# Designing a minibinder for the Cu and Ag efflux protein CusF

Target, CusF from Gammaproteobacteria: MVKTSSLAAWGLGLWLAAGTVWAGDAGQALSEGEIRRIDADSQRITLRHGPIENLGMAPMTMRFTLVDGASLEGLAVGDLVRFRAEQRDGAYVVSELQRAD

Starting binder: GPLTEAEVNAIFAGSDPSDPDFVAGLLARYGPQDPELARILRRFRRLFRREGANPRWILEFYEELIRYARRKRAQ

None of these binders has been made or assayed, and every structure and binding effect below is a prediction.

## Variant 1

Q: The model cannot place the starting binder reliably, so its residues have no known contacts. What do the binder substitutions Phe12Leu (first helix), Asp16Pro (the following loop) and Ile58Met (fourth helix) do?

A: They are expected to hurt. The placement stays uncertain, leaving no contacts to explain the loss.

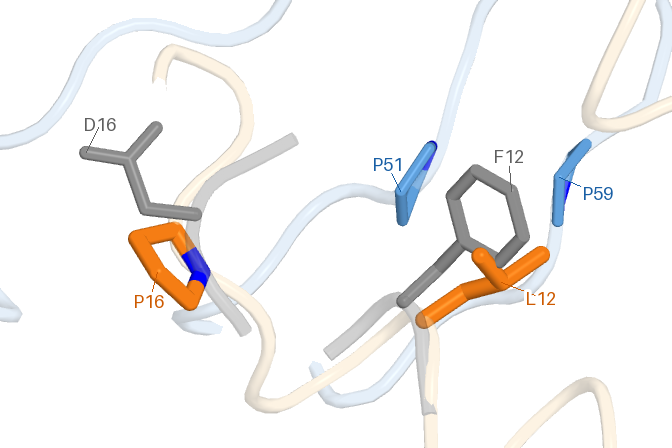
Phe12Leu and Asp16Pro near target Pro51 and Pro59, with old side chains gray, new ones orange and target residues blue. Dashes in these pictures mark polar contacts in a single prediction; a bond that most other predictions lack is treated as absent in the text.

## Variant 2

Q: How does the starting binder fare with Asp16Asn and Asn54Val, both in loops with no established contacts?

A: It scores below the unchanged start. Again no dependable complex emerges to show why.

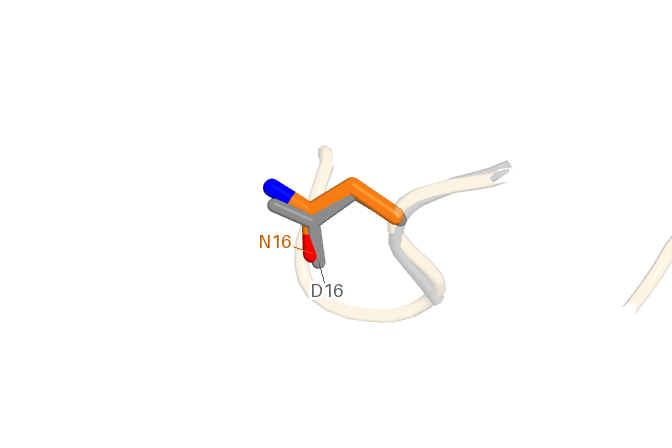
Asp16Asn, with no target residue close enough to draw.

## Variant 3

Q: What about Ala6Leu in the starting binder's first helix and Ser15Glu in the next loop, neither with known contacts?

A: The calculation favors this pair, which becomes the running best. The binder now has a defined position, but its Leu6 makes no lasting contact and its Glu15 only grazes target Thr61. These contacts do not explain the gain.

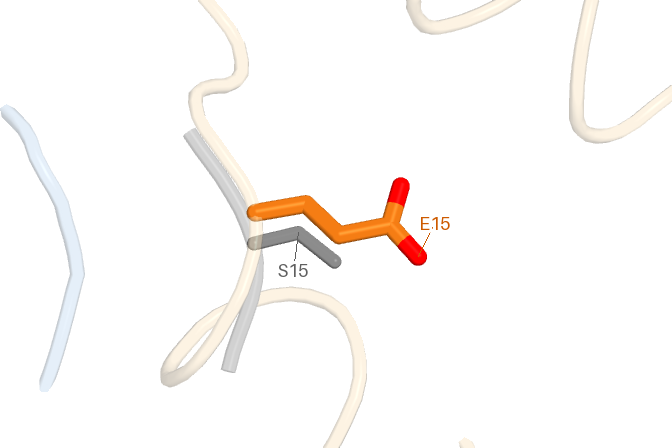
Ser15Glu, with no target residue within drawing range.

## Variant 4

Q: Binder Pro17 rests on target Thr61, and binder Pro55 on target Met62, Arg63 and Tyr92. What follows from Pro17Lys and Pro55Met in these two loops?

A: The variant scores far below the running best and loses its defined position. Long, flexible side chains may fit poorly where compact rings sat, though either substitution could be responsible.

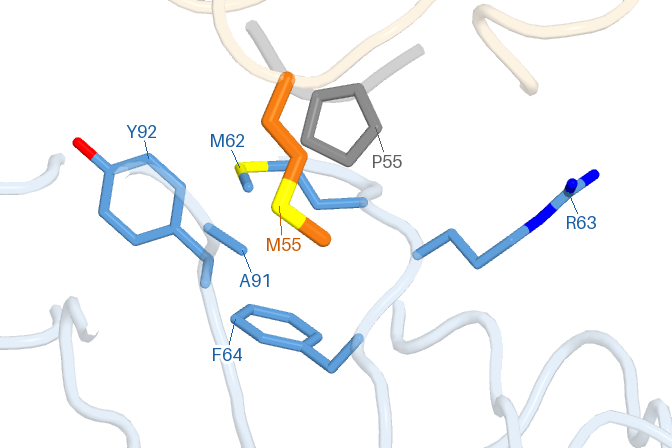
Pro55Met beside target Met62, Arg63 and Tyr92.

## Variant 5

Q: Binder Phe12 brushes target Pro59, Met60 and Thr61, while binder Glu15 grazes that same threonine. How do Phe12Met and Glu15Ala fare?

A: They are strongly disfavored by the calculation, and the placement becomes unreliable. Such light contacts hardly account for the drop, although removing Glu15 does undo part of variant 3.

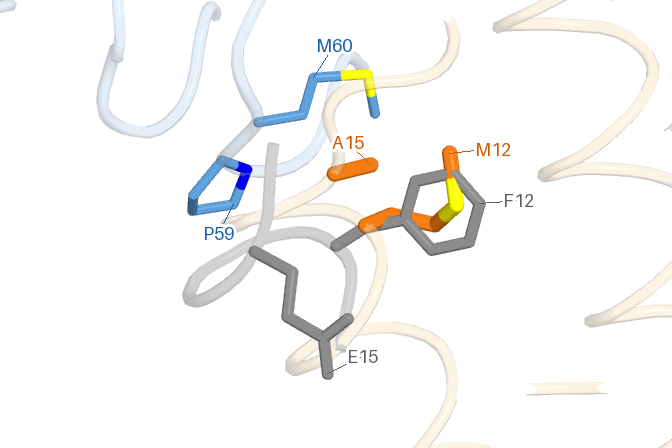
Phe12Met and Glu15Ala, overlaid on the earlier complex near target Pro59 and Met60.

## Variant 6

Q: Tyr62, in the binder's fourth helix, lies against target Ala58 and Met60. What happens when Tyr62Trp joins Phe12Val, at the lightly touching first-helix position?

A: The variant is much less likely to bind, by the model, and has no clear docking position. The larger tryptophan may crowd the target, but its effect is not separated from the valine's.

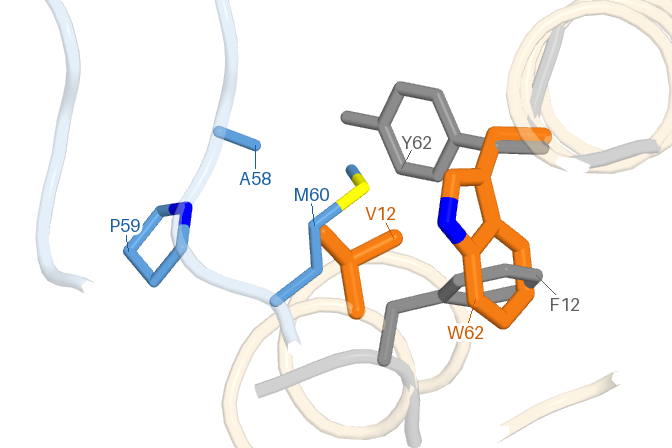
Phe12Val and Tyr62Trp, overlaid on the earlier complex near target Ala58, Pro59 and Met60.

## Variant 7

Q: Binder Leu59, in the fourth helix, nestles among target Met57, Met60, Met62 and Tyr92. Third-helix Arg45 has no stable contact. What do Arg45Ala and Leu59Glu do?

A: They underperform badly in silico, leaving no trustworthy complex. One plausible cause is the cost of stripping water from a carboxylate amid methionines.

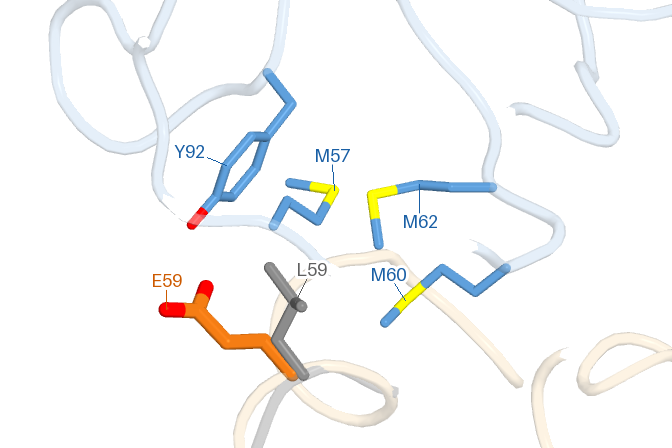
Leu59Glu, overlaid on the earlier complex among target Met57, Met60, Met62 and Tyr92.

## Variant 8

Q: Binder Pro55 and Leu59 both lean on target Met62 and Tyr92, among other residues. How does Pro55Ala with Leu59Arg compare?

A: It scores below the running best, with its position unresolved. A positive charge may also suit this largely nonpolar patch poorly, though the proline is lost too.

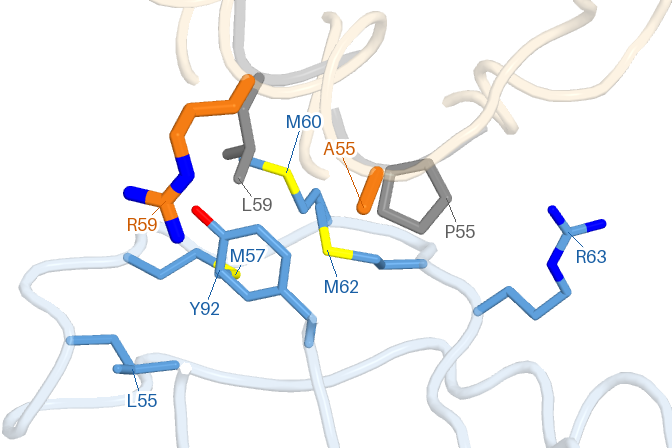
Pro55Ala and Leu59Arg, overlaid on the earlier complex near target Met57, Met60, Met62 and Tyr92.

## Variant 9

Q: At the same two contacting binder positions, take Pro55Ala and Leu59Gln, adding Val8Ile at a first-helix site with no lasting contact. What is the result?

A: The trio is expected to hurt, and the model cannot settle on a placement. Glutamine is uncharged, so buried charge cannot explain this loss. Changing two neighboring contacts at once might.

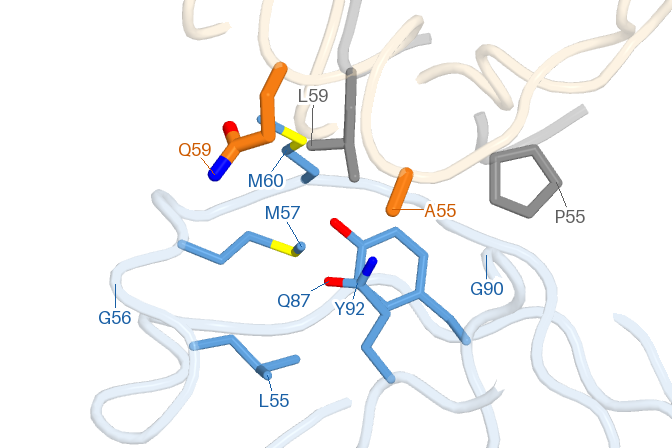
Leu59Gln and Pro55Ala near target Met57, Met60 and Tyr92.

## Variant 10

Q: Binder Pro17 sits on target Thr61, binder Leu59 lies among the target's methionines, and fourth-helix Phe61 has no stable contact. What do Pro17Thr, Leu59Gln and Phe61Leu do?

A: They outperform the running best by a wide margin in silico and are carried forward. The binder shifts. Its Thr17 makes a backbone-to-backbone hydrogen bond with target Thr61, plus another bond to that residue's backbone. Binder Gln59 lies against target Met57 and hydrogen-bonds to the backbone of target Ala58, while binder Leu61 stays clear.

Elsewhere, binder Phe12 settles onto target Met60, the backbone of binder Ala13 bonds to target Thr61, and binder Ser18 bonds to the backbone of target Arg63. Binder Asp16 and Tyr62 lose their close contacts with target Thr61 and Met60, respectively.

Threonine supplies a backbone NH and a hydroxyl that proline lacks, which probably helps it pair with the target's strand. Still, no variant isolates any of the three substitutions.

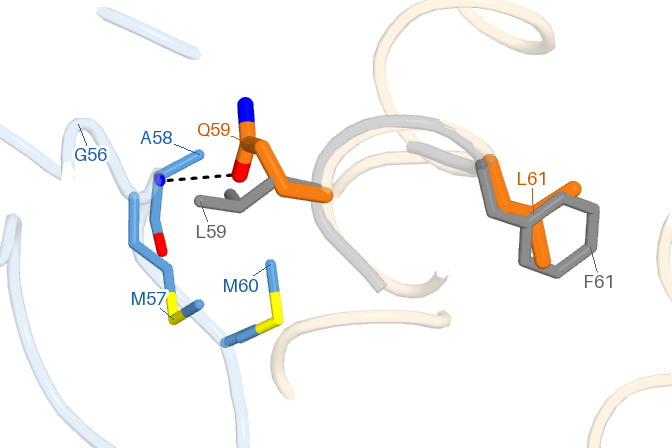
Leu59Gln and Phe61Leu near target Gly56, Met57, Ala58 and Met60, with the old binder overlaid.

## Variant 11

Q: Binder Pro55 now rests on target Met62 and Tyr92, and fourth-helix Arg73 has no lasting contact. What do Pro55Ala and Arg73Tyr change?

A: The variant scores about level with the running best and is not kept. Binder Ala55 only skims target Gly90 and Tyr92, and binder Tyr73 stays clear. Binder Gln59 moves its hydrogen bond from target Ala58 to Gly56, and binder Tyr62 replaces Ile58 against target Met60. The proline seems dispensable in this arrangement.

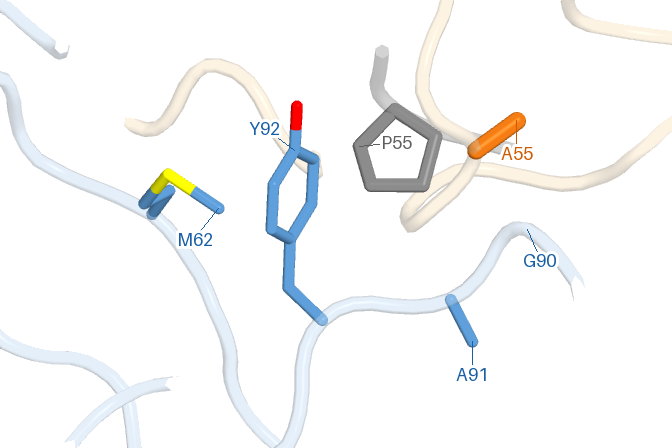
Pro55Ala beside target Met62, Gly90 and Tyr92.

## Variant 12

Q: Neither Glu5 in the binder's first helix nor Arg70 in its fourth holds a stable contact. How do Glu5Met and Arg70Lys fare?

A: The calculation shows no real preference, so the running best stands. Neither new residue engages the target, which fits the result. Binder Tyr62 again replaces Ile58 against target Met60, and binder Gln59 loses its bond to target Ala58.

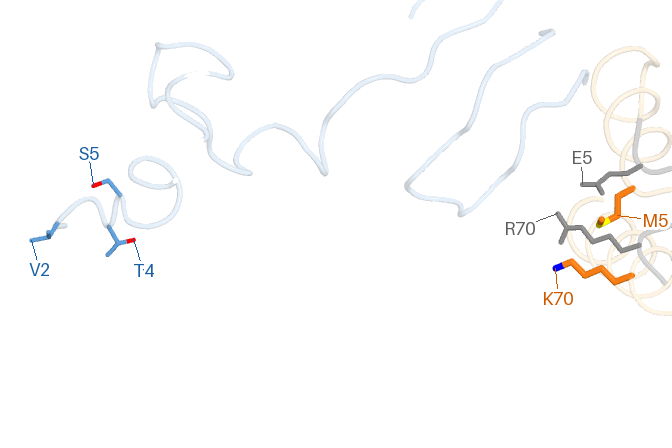
Glu5Met and Arg70Lys, with target Val2, Thr4 and Ser5 drawn.

## Variant 13

Q: Binder Glu15 grazes target Thr61, and binder Arg73 is clear of the target. What is the effect of Glu15Ser and Arg73Glu?

A: This variant is less likely to bind, by the model. Binder Ser15 grazes the same threonine and binder Glu73 makes no lasting contact, so the contacts offer no explanation.

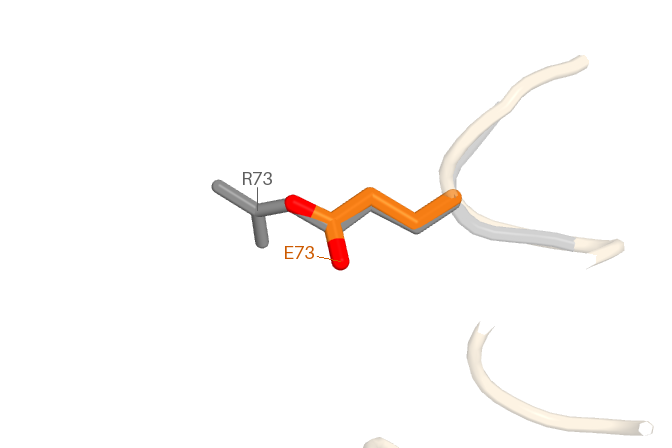
Arg73Glu, with no target residue near enough to draw.

## Variant 14

Q: In the binder's first helix, Phe12 lies on target Met60 and shares a backbone hydrogen bond with target Thr61, which binder Gly14 just brushes. What do Phe12Val and Gly14Asp do?

A: The variant scores above the running best and takes its place. Binder Val12 keeps both contacts, and binder Asp14 forms a salt bridge with target Arg48. As the binder shifts, its Ala13 backbone also bonds to that arginine, and its Arg56 meets target Gly90. Binder Gln59 leaves target Met57 and Ala58 for a hydrogen bond to the backbone of target Gly56.

The charge pair is an appealing explanation, though the valine may contribute. Its presence here also suggests that variant 6 suffered from the tryptophan or from the earlier arrangement.

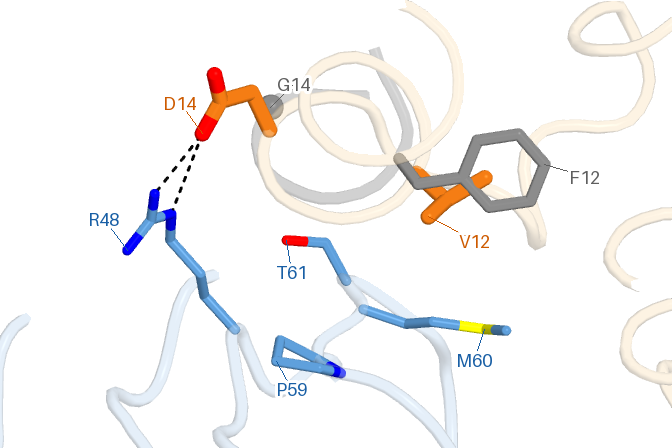
Phe12Val and Gly14Asp beside target Arg48, Met60 and Thr61.

## Variant 15

Q: In the binder's loop, Glu15 grazes target Thr61, Asp16 skims target Thr46, Thr61 and Met62, and Thr17 bonds to the backbone of target Thr61. What follows from Glu15Asp, Asp16His and Thr17Asp?

A: They are expected to hurt greatly, and the defined placement disappears. Aspartate cannot donate a hydrogen bond as threonine's hydroxyl does, which may matter, but all three substitutions could reshape the loop.

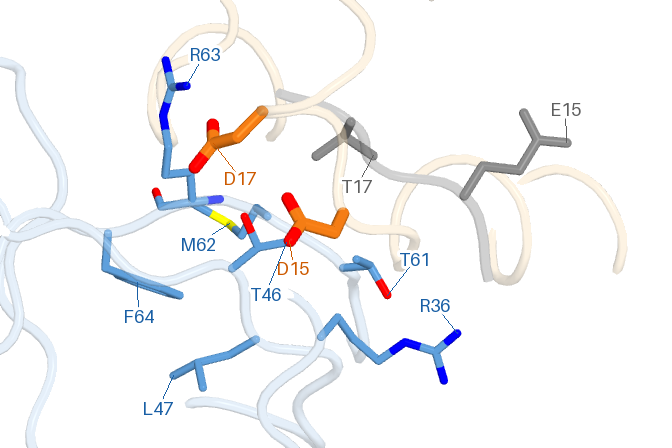
Glu15Asp and Thr17Asp, overlaid on the earlier complex near target Thr46, Thr61, Met62 and Arg63.

## Variant 16

Q: Binder Asp14 pairs with target Arg48, and binder Asp16 lightly touches target Thr46, Thr61 and Met62. How do Asp14Gly and Asp16Ala fare?

A: The calculation strongly disfavors them and finds no dependable complex. Losing the salt bridge probably contributes. However, variant 10 docks well with Gly14, so losing Asp16 may matter too.

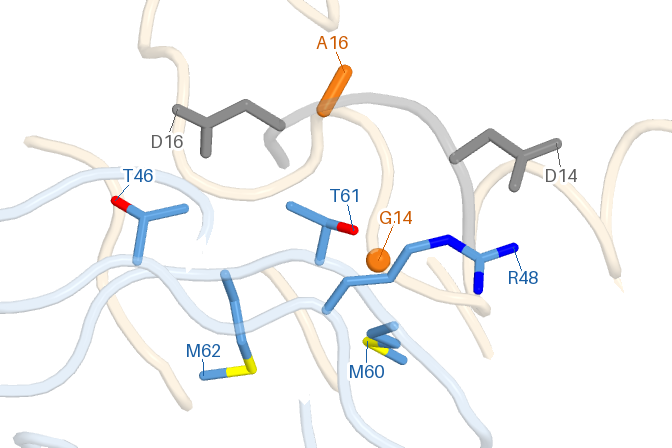
Asp14Gly and Asp16Ala, overlaid on the earlier complex near target Thr46, Arg48 and Thr61.

## Variant 17

Q: Binder Ser18 rests against target Arg63 and hydrogen-bonds to its backbone, near the lightly touching binder Asp16. What do Asp16Leu and Ser18Ala do?

A: The pair scores far below the running best, and its position is uncertain. Alanine has no hydroxyl to offer the target's backbone, and leucine may disturb a turn that aspartate supports. The two effects cannot be separated.

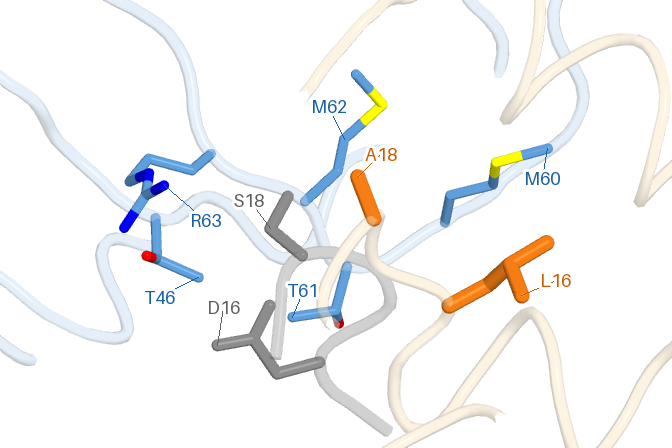
Ser18Ala and Asp16Leu, overlaid on the earlier complex near target Thr46, Thr61 and Arg63.

## What CusF wants from a binder

The best design overall is variant 14: GPLTELEVNAIVADEDTSDPDFVAGLLARYGPQDPELARILRRFRRLFRREGANPRWIQELYEELIRYARRKRAQ

It carries Ala6Leu, Phe12Val, Gly14Asp, Ser15Glu, Pro17Thr, Leu59Gln and Phe61Leu. It far outperforms the start in silico, and its interface is predicted with confidence.

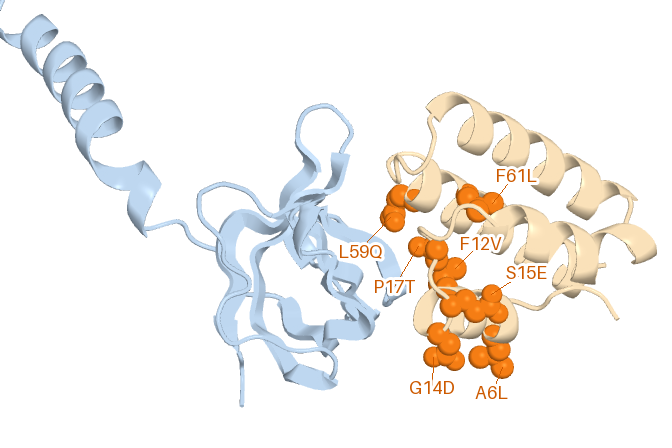
The final complex, with the target pale blue, the binder pale orange and side chains that differ from the start as orange spheres.

The predictions favor a binder that hydrogen-bonds along the target strand from Met60 to Arg63. Binder residues 12, 13 and 17 use their backbones to hold target Thr61, and small hydroxyl side chains, Thr17 and Ser18, suit the strand's exposed backbone. An acidic residue at binder position 14 complements target Arg48.

The calculation also favors nonpolar cover for the target's methionines. Binder Val12 lies on target Met60, binder Ile58 on target Met62, and binder Tyr62 on target Ala58 and Met60. Binder Pro55 meets target Tyr92, although alanine is tolerated in one variant. At binder position 59, neutral glutamine can reach the backbone of the target's loop.

The predictions argue against a charge at binder position 59, tryptophan at 62, and removal of the hydroxyls at 17 and 18. Every variant that replaces binder Glu15 or Asp16 also scores lower, despite their light contacts in the final design. All of these cautions come from combined substitutions, so none pins the loss on a single residue.